Biochemist: The target is a UspA domain-containing protein from Selaginella moellendorffii: MTRNVGIAIDLSPTSRYALRWALEHFARDGDHIFVLVVRKKEGEDTALFEKAGTPLIPMHDYDEHVLDKYGIQPDPEVFATIREHREKKKFAVDGKVYYGDAREKIIEAVGDLKLDLLVLGSRGLGTVKRALLGSVSNYVINNAPCPVTVVKLPESQSNS

The starting design is a 76-residue minibinder: METREEKKERVRREVEEAIKRIREEAKKRGGAYSEFFKNVDLEPFVEVLDELLPDNIVYVVIKDGDKKNIELIFVQ

Computed backbone of the complex, before any changes:
């Protein structure tokens, strides 16, 4: 049976670490990996996708025009990481972008994608302010109907 | 009857002991060891985990009916 695994990222260095960790240590042959990104509602151009988010975006062979349409800047490091680990393990990777509140949309994604598991960074989403420490992660661990793996960023990293 | 501070202190001691066991078992076995906590009070437990966990241990929050369980997993 295929395992549906959600990995929530905001493309910060912290969330990229969580993605690499999940692909390296957590993903198994036969998994379907969903890379979840939640964007703010910052214009009427995203109104079409507010209810259900974007269609699935194949991460192994993406279309730059589609990413532009959804307001996503391609991250070469993320795609390289995905390609590298797909060659070692047989899993599918699709992206999905939601628009709105990350706390609510990540929970909605569990039902929407029938996720069996979630992976989050402890501070990946919203680490810009310490006063908002863990608000998305805290909400998700309290409310998700599936197991949630929380990955802590190594604090000895020299990149600030 | 147990105060929030007393609960957090108890959880801190439990987590510190679990981390020691994980480190010792990882040395002996070369990894693949975890600790499991049933029916935790999530808020004080996670606060302690966020303070104490080294970067080579992750935690999994697992819903068990109305209860929450936590597993600490060693990562190489």
């Amino acid at each position: 049976m295929t395992r549906n695994v959600g990995i929530a990222i905001d493309l910060s260095p912290t969330s990229r670490y969580a993605l690499r960790w999940a692909l390296e240590h957590f993903a198994r042959d036969g998994d379907h990996i969903f890379v979840l990104v939640v964007r703010k509602k910052e214009g009427e151009d995203t109104a079409l996708f507010e209810k259900a988010g974007t269609p699935l975006i194949p991460m192994h062979d993406y279309d730059e025009h589609v990413l532009d349409k959804y307001g996503i800047q391609p991250d070469p490091e993320v795609f390289a990481t995905i390609r590298e680990h797909r060659e070692k393990k047989k899993f599918a990777v699709d992206g999905k972008v939601y628009y709105g509140d990350a706390r609510e949309k990540i929970i909605e994604a569990v039902g929407d994608l029938k996720l069996d598991l979630l992976v989050l960074g402890s501070r990946g989403l919203g680490t810009v302010k310490r006063a908002l420490l863990g608000s998305v992660s805290n909400y998700v661990i309290n409310n998700a109907p599936c197991p949630v793996t929380v990955v802590k960023l190594p604090e000895s990293q020299s990149n600030s | 009857m147990e105060t929030r501070e007393e609960k957090k202190e108890r959880v801190r001691r439990e987590v510190e002991e679990a981390i020691k066991r994980i480190r010792e078992e990882a040395k002996k076995r070369g990894g693949a060891y975890s600790e499991f906590f049933k029916n935790v009070d999530l808020e004080p437990f996670v606060e302690v985990l966020d303070e104490l966990l080294p970067d080579n241990i992750v935690y999994v929050v697992i819903k068990d009916g109305d209860k929450k369980n936590i597993e600490l997993i060693f990562v190489q």

Where do they meet?

Structural biologist: The binder's second strand pairs with the target's V148 to V151 strand. Its second helix covers target I141 and N142 and reaches K152, while its tail lies by target W21 and H25. All structures and binding effects here are computational predictions, with no experimental measurements behind them.

Biochemist: Take V to F at position 46, L to W at 49 and D to Q at 55. Stronger or weaker than the starting design?

Structural biologist: Much weaker, as predicted. Binder helix residues V46 and L49 meet target I141 and graze K152, respectively, and loop residue D55 touches target P154. The mutant has no reliable placement. The aromatics may crowd the helix face, but the edits cannot be separated. The start remains the incumbent.

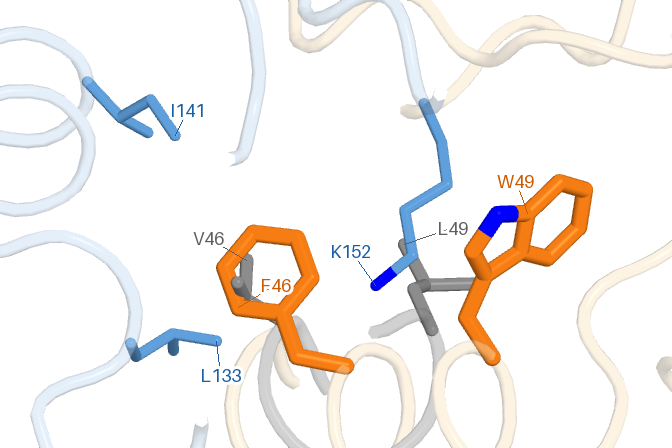
V to F at 46 and L to W at 49 near L133, I141 and K152, with old side chains gray, new ones orange and target residues blue. Throughout, dashed lines are the polar contacts of just the one model drawn; the text goes by what most predictions agree on, which may be fewer bonds.

Biochemist: Does V to T at position 61 bind more tightly or more loosely than the incumbent?

Structural biologist: Far more loosely, by prediction, with no dependable pose. Binder V61 rests against target I141 and pairs backbones with V148. Threonine has a similar shape, but its hydroxyl probably suits that greasy spot poorly.

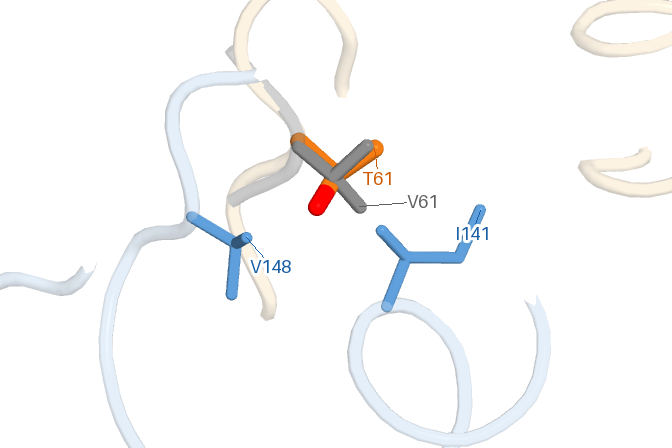
V to T at 61, overlaid on the earlier pose, with target I141 and V148.

Biochemist: Where does V to A at position 61 land?

Structural biologist: Below the incumbent in predicted binding, again without a settled pose. Alanine is nonpolar but short, so covering target I141 seems to take bulk too. Valine stays.

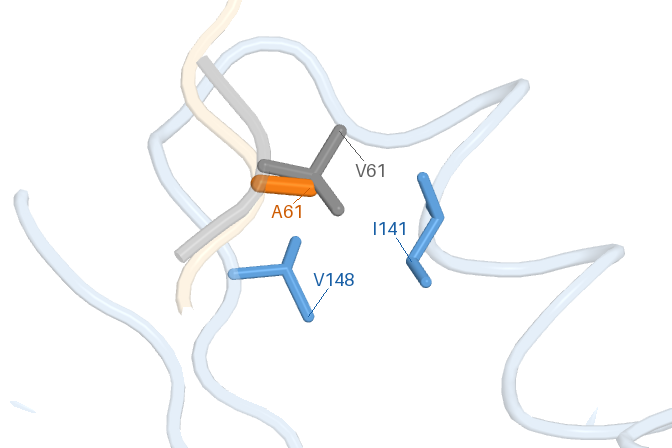
V to A at 61, with target I141 and V148.

Biochemist: How is binding affected by V to P at position 75?

Structural biologist: Very positively in the model, making this the incumbent. Both residues, in the binder's tail, lie against target W21 and H25, so the contacts alone don't explain it. Proline may stiffen the tail and fit well against aromatic rings.

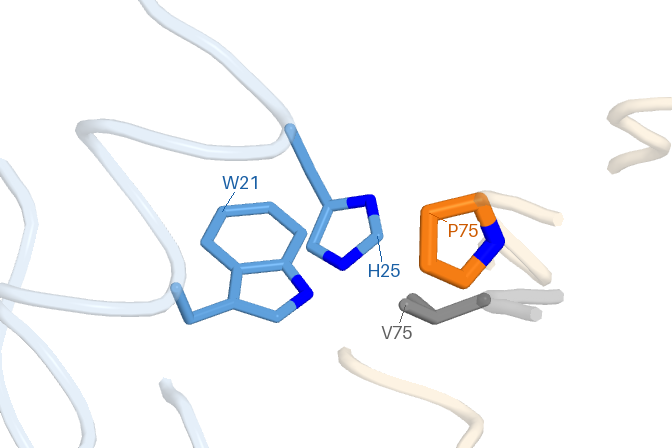
V to P at 75, with target W21 and H25.

Biochemist: Is D to G at position 50 likely to be harmful?

Structural biologist: Yes, a large loss is predicted. This binder helix position keeps its backbone hydrogen bond to target K152 but loses contact with L132. That loss, or glycine's flexibility, may be costly in this design.

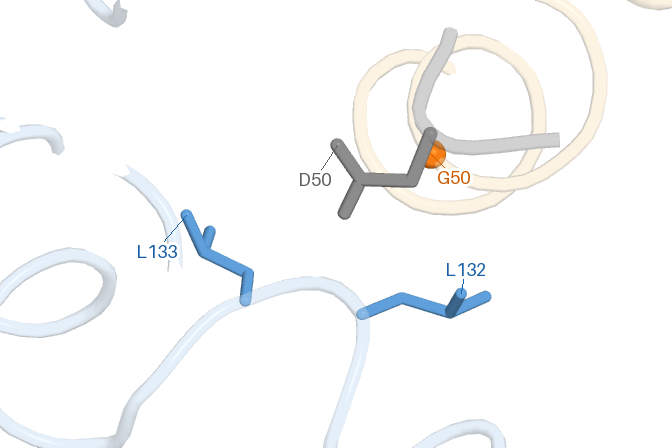
D to G at 50, with target L132 and L133.

Biochemist: What is the effect of L to F at position 49, E to Q at 51 and Y to R at 59?

Structural biologist: Negative, and strongly so in the prediction. Binder L49 and E51 only brush target K152, whereas Y59 pairs backbones with target V150 and leans on it. The mutant's placement is uncertain. Arginine may suit that nonpolar neighbor badly, though it isn't isolated.

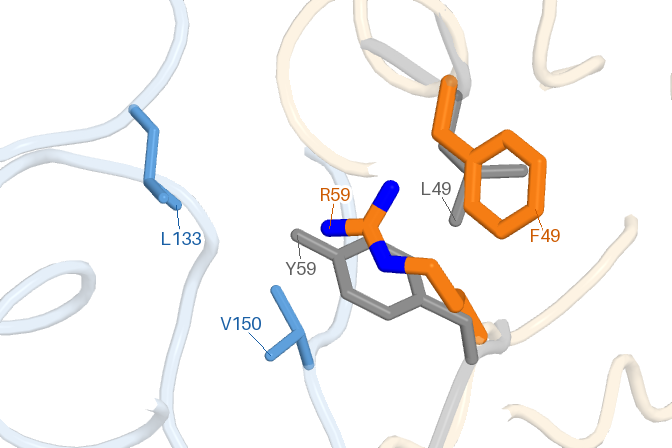
Y to R at 59 and L to F at 49, overlaid on the earlier pose, with target L133 and V150.

Biochemist: And Y to L at position 59 alone, stronger or weaker?

Structural biologist: Predicted weaker. Backbone pairing with target V150 survives, but the side-chain contact goes. Elsewhere, binder V46 trades target I141 for L133, L49 replaces D50 against target L132, and D50 loses its bond to target K152, which forms a salt bridge with binder D55. The tyrosine ring may help seat the helix.

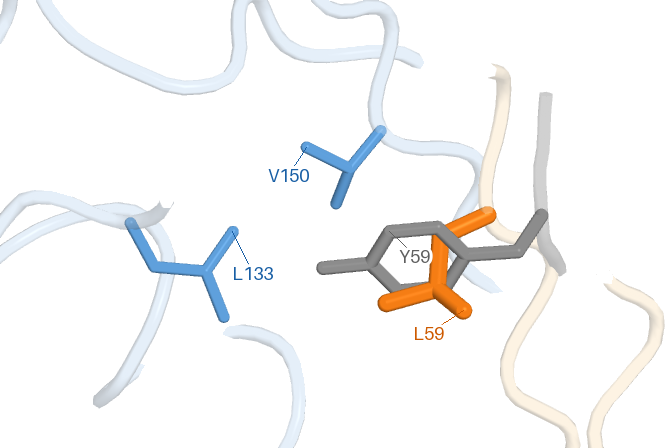
Y to L at 59, with target L133 and V150.

Biochemist: Tighter or looser with L to S at position 42?

Structural biologist: Much looser, computationally, and no pose is convincing. From the binder's helix, L42 covers target I141 and N142. Small, polar serine presumably leaves that patch bare.

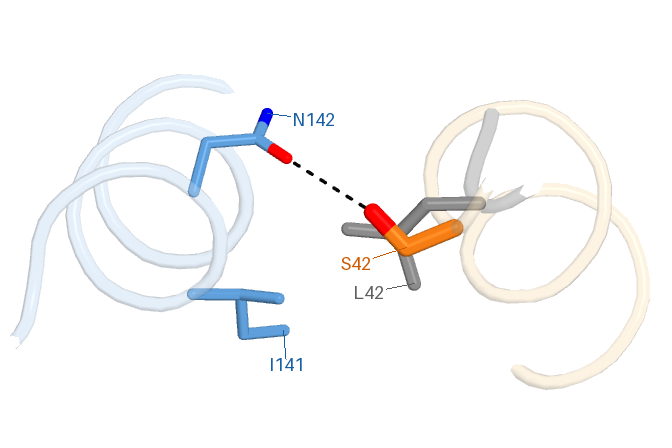
L to S at 42, with target I141 and N142.

Biochemist: Where does V to T at position 60 land?

Structural biologist: Above the incumbent in predicted binding, so it takes over. On the binder's pairing strand, valine touches target T149. Threonine adds a hydrogen bond to it and reaches P147 and V148, while binder I62 also gains target P147. Unlike at 61, the hydroxyl finds a partner, which plausibly explains the gain.

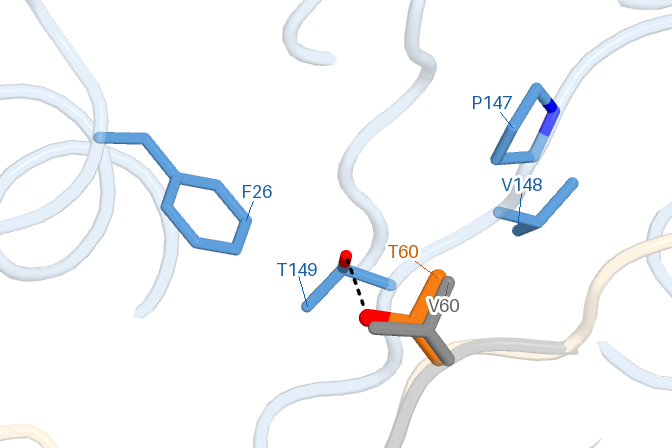
V to T at 60, with target F26, P147, V148 and T149.

Biochemist: How is binding affected by L to F at position 42, K to L at 63 and P to A at 75?

Structural biologist: Negatively, the model says. F42 keeps target I141 but swaps N142 for L133. L63 reaches target N142 and N143, where lysine only skims A144. A75 keeps target W21 but loses H25. Binder E47 gains target L132, and K68 a hydrogen bond to target N142. Giving up proline may outweigh those gains, but no edit is isolated.

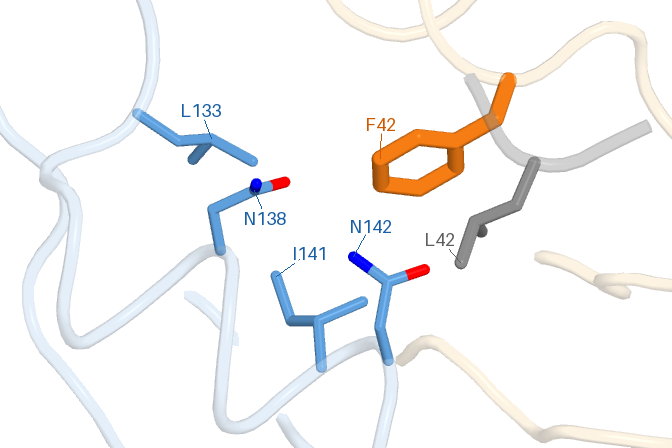
L to F at 42, with target L133, N138, I141 and N142.

Biochemist: Are V to F at position 46, V to S at 58 and T to Y at 60 likely to be harmful?

Structural biologist: Yes, severely by prediction, with no trustworthy pose. In the incumbent, V46 meets target I141, V58 nestles among target W21, T149 and V151, and T60 bonds to T149. Crowding, lost nonpolar contact or the missing bond could each contribute.

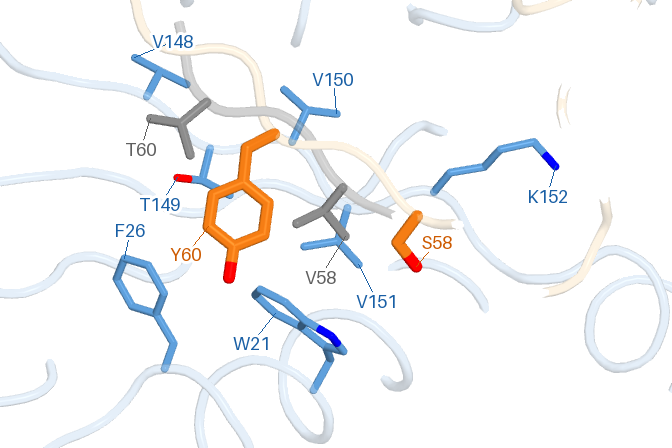
T to Y at 60 and V to S at 58, with target W21, F26 and V148 through K152.

Biochemist: What about N to D at position 39, D to G at 50 and K to P at 63?

Structural biologist: Positive, as computed, and all three enter the incumbent. Binder loop position 39 has no lasting target contact either way. G50 retains its backbone bond to target K152 but gives up L132 and a hydrogen bond to the L133 backbone. P63, at the strand's end, fits against target P145, C146 and P147, while binder K68 settles against target N142. Since glycine alone scores poorly in the earlier design, proline may be compensating, though that is only an inference.

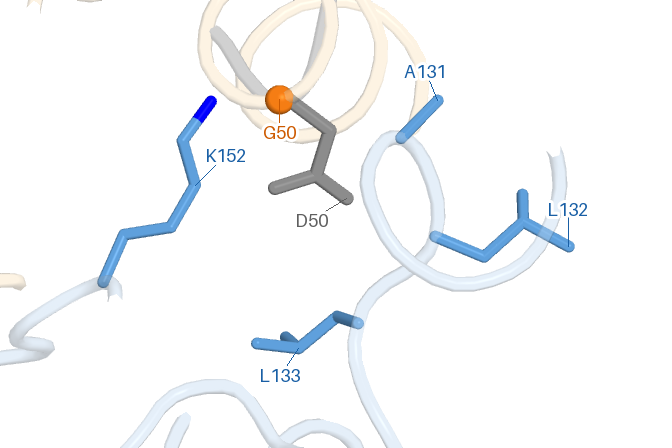
D to G at 50, with target A131, L132, L133 and K152.

Biochemist: Stronger or weaker with V to A at position 46, L to E at 49 and Y to D at 59?

Structural biologist: Far weaker in the prediction, and without a clear placement. Binder V46 now spans target L133 and I141, L49 grazes target K152, and Y59 covers target V150. Shrinking one side chain and charging the others probably erodes the nonpolar face.

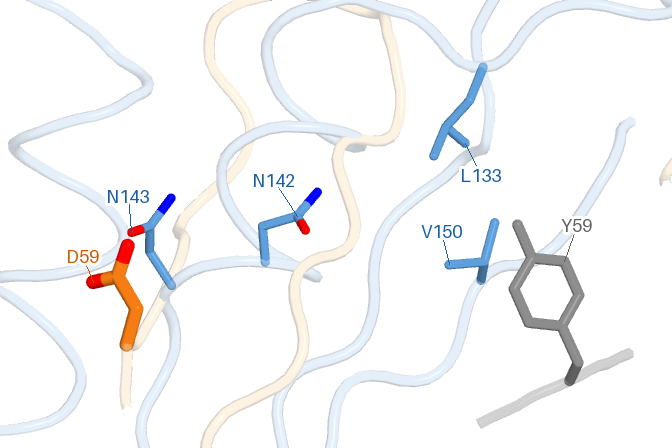
Y to D at 59, overlaid on the earlier pose, with target L133, N142, N143 and V150.

Biochemist: Tighter or looser with K to A at position 20?

Structural biologist: Neither; predicted binding is about equal. Both residues, in the binder's first helix, lack persistent target contact. The incumbent stands.

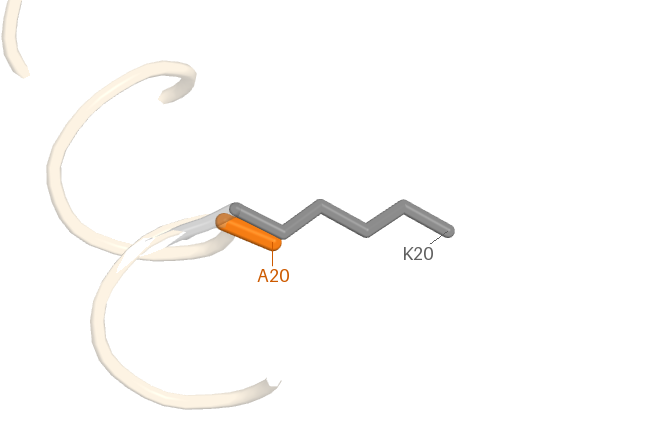
K to A at 20, with no target residue close enough to draw.

Biochemist: Where does A to S at position 32 land?

Structural biologist: On par in the model, and it isn't kept. This binder loop position engages the target with neither side chain, so the hydroxyl apparently matters little.

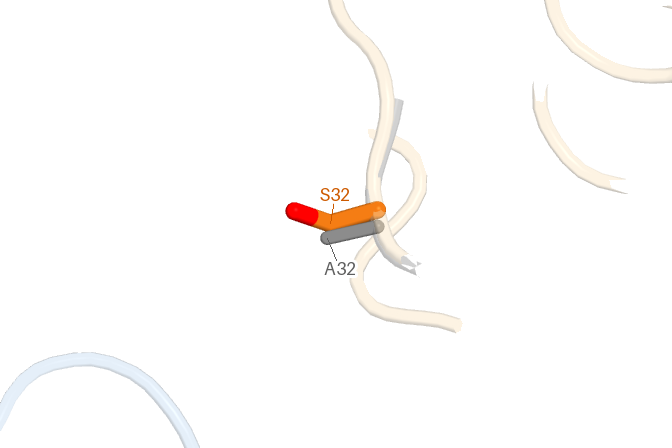
A to S at 32, with no target residue close enough to draw.

Biochemist: How is binding affected by T to L at position 60?

Structural biologist: Very negatively, by prediction. Leucine still touches target T149 but loses the hydrogen bond, along with P147 and V148. Valine also lacks that bond, so leucine's extra length or different branching probably adds to the cost.

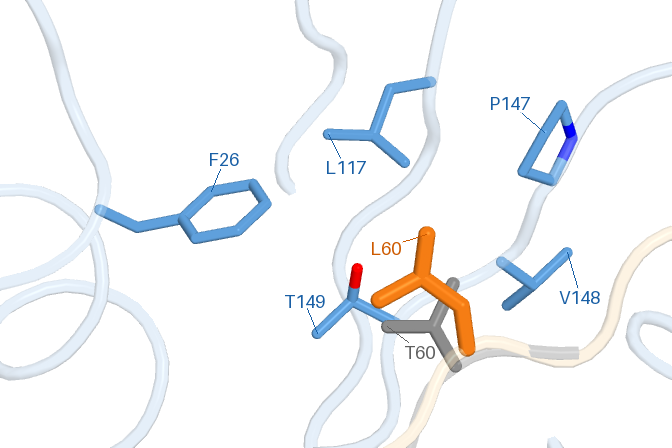
T to L at 60, with target F26, L117, P147, V148 and T149.

Biochemist: Are G to F at position 50, V to L at 58 and P to F at 63 likely to be harmful?

Structural biologist: Yes, a steep drop is expected, and the pose is unresolved. Binder G50 bonds to target K152, V58 sits among target W21, T149 and V151, and P63 hugs target P145 to P147. Each replacement is larger, so crowding is plausible, with no single culprit identifiable.

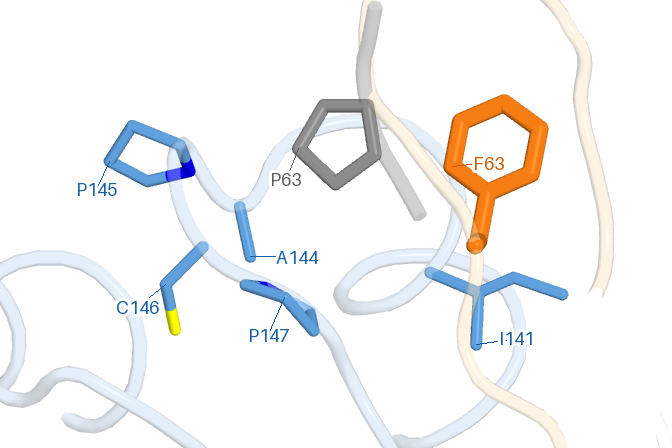
P to F at 63, overlaid on the earlier pose, with target I141 and A144 through P147.

Biochemist: What is the effect of G to A at position 31, P to A at 44 and L to I at 52?

Structural biologist: Neutral, as modelled, so none is kept. Binder position 31 lies in a loop, and 44 and 52 in the second helix. None holds a target contact before or after.

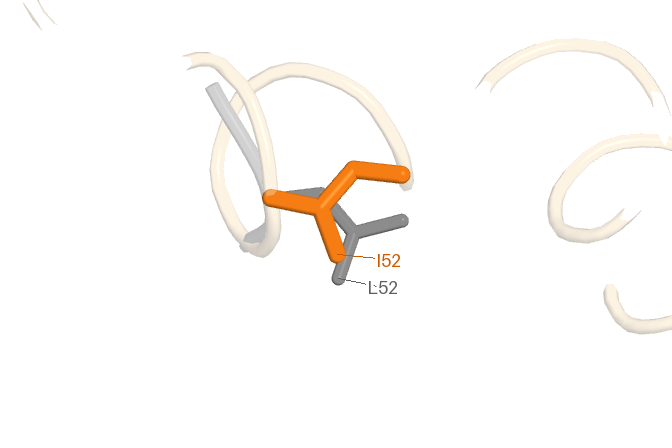
L to I at 52, with no target residue close enough to draw.

Biochemist: Which design is best overall?

Structural biologist: The incumbent carrying D39, G50, T60, P63 and P75. It has a confidently modelled interface and far better predicted binding than the start: METREEKKERVRREVEEAIKRIREEAKKRGGAYSEFFKDVDLEPFVEVLGELLPDNIVYTVIPDGDKKNIELIFPQ

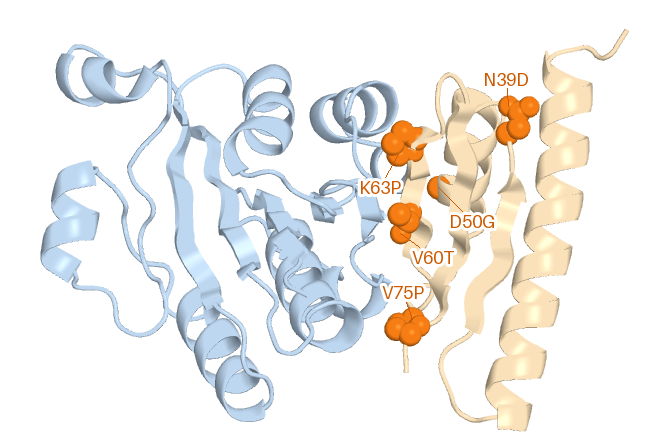
The final complex, with the target pale blue, the binder pale orange and side chains differing from the start as orange spheres.

Biochemist: What does this target want from a binder?

Structural biologist: The predictions favor a strand whose positions 59 and 61 pair with the backbone of target V150 and V148. It works best with tyrosine at 59, valine at 61 and, between them, a compact threonine bonding to target T149. Binder L42 and V46 supply nonpolar cover around target I141, and V58 meets target W21, although 46 and 58 change only in combinations. Proline is favored at 75 against target W21 and H25, and more tentatively at 63 against target P145 to P147.

They disfavor small or polar replacements at 42 and 61, leucine at 59 or 60, and glycine at 50 as a lone edit. Combinations that crowd or charge the contact face also fare poorly, while the edits confined to noncontacting positions change little.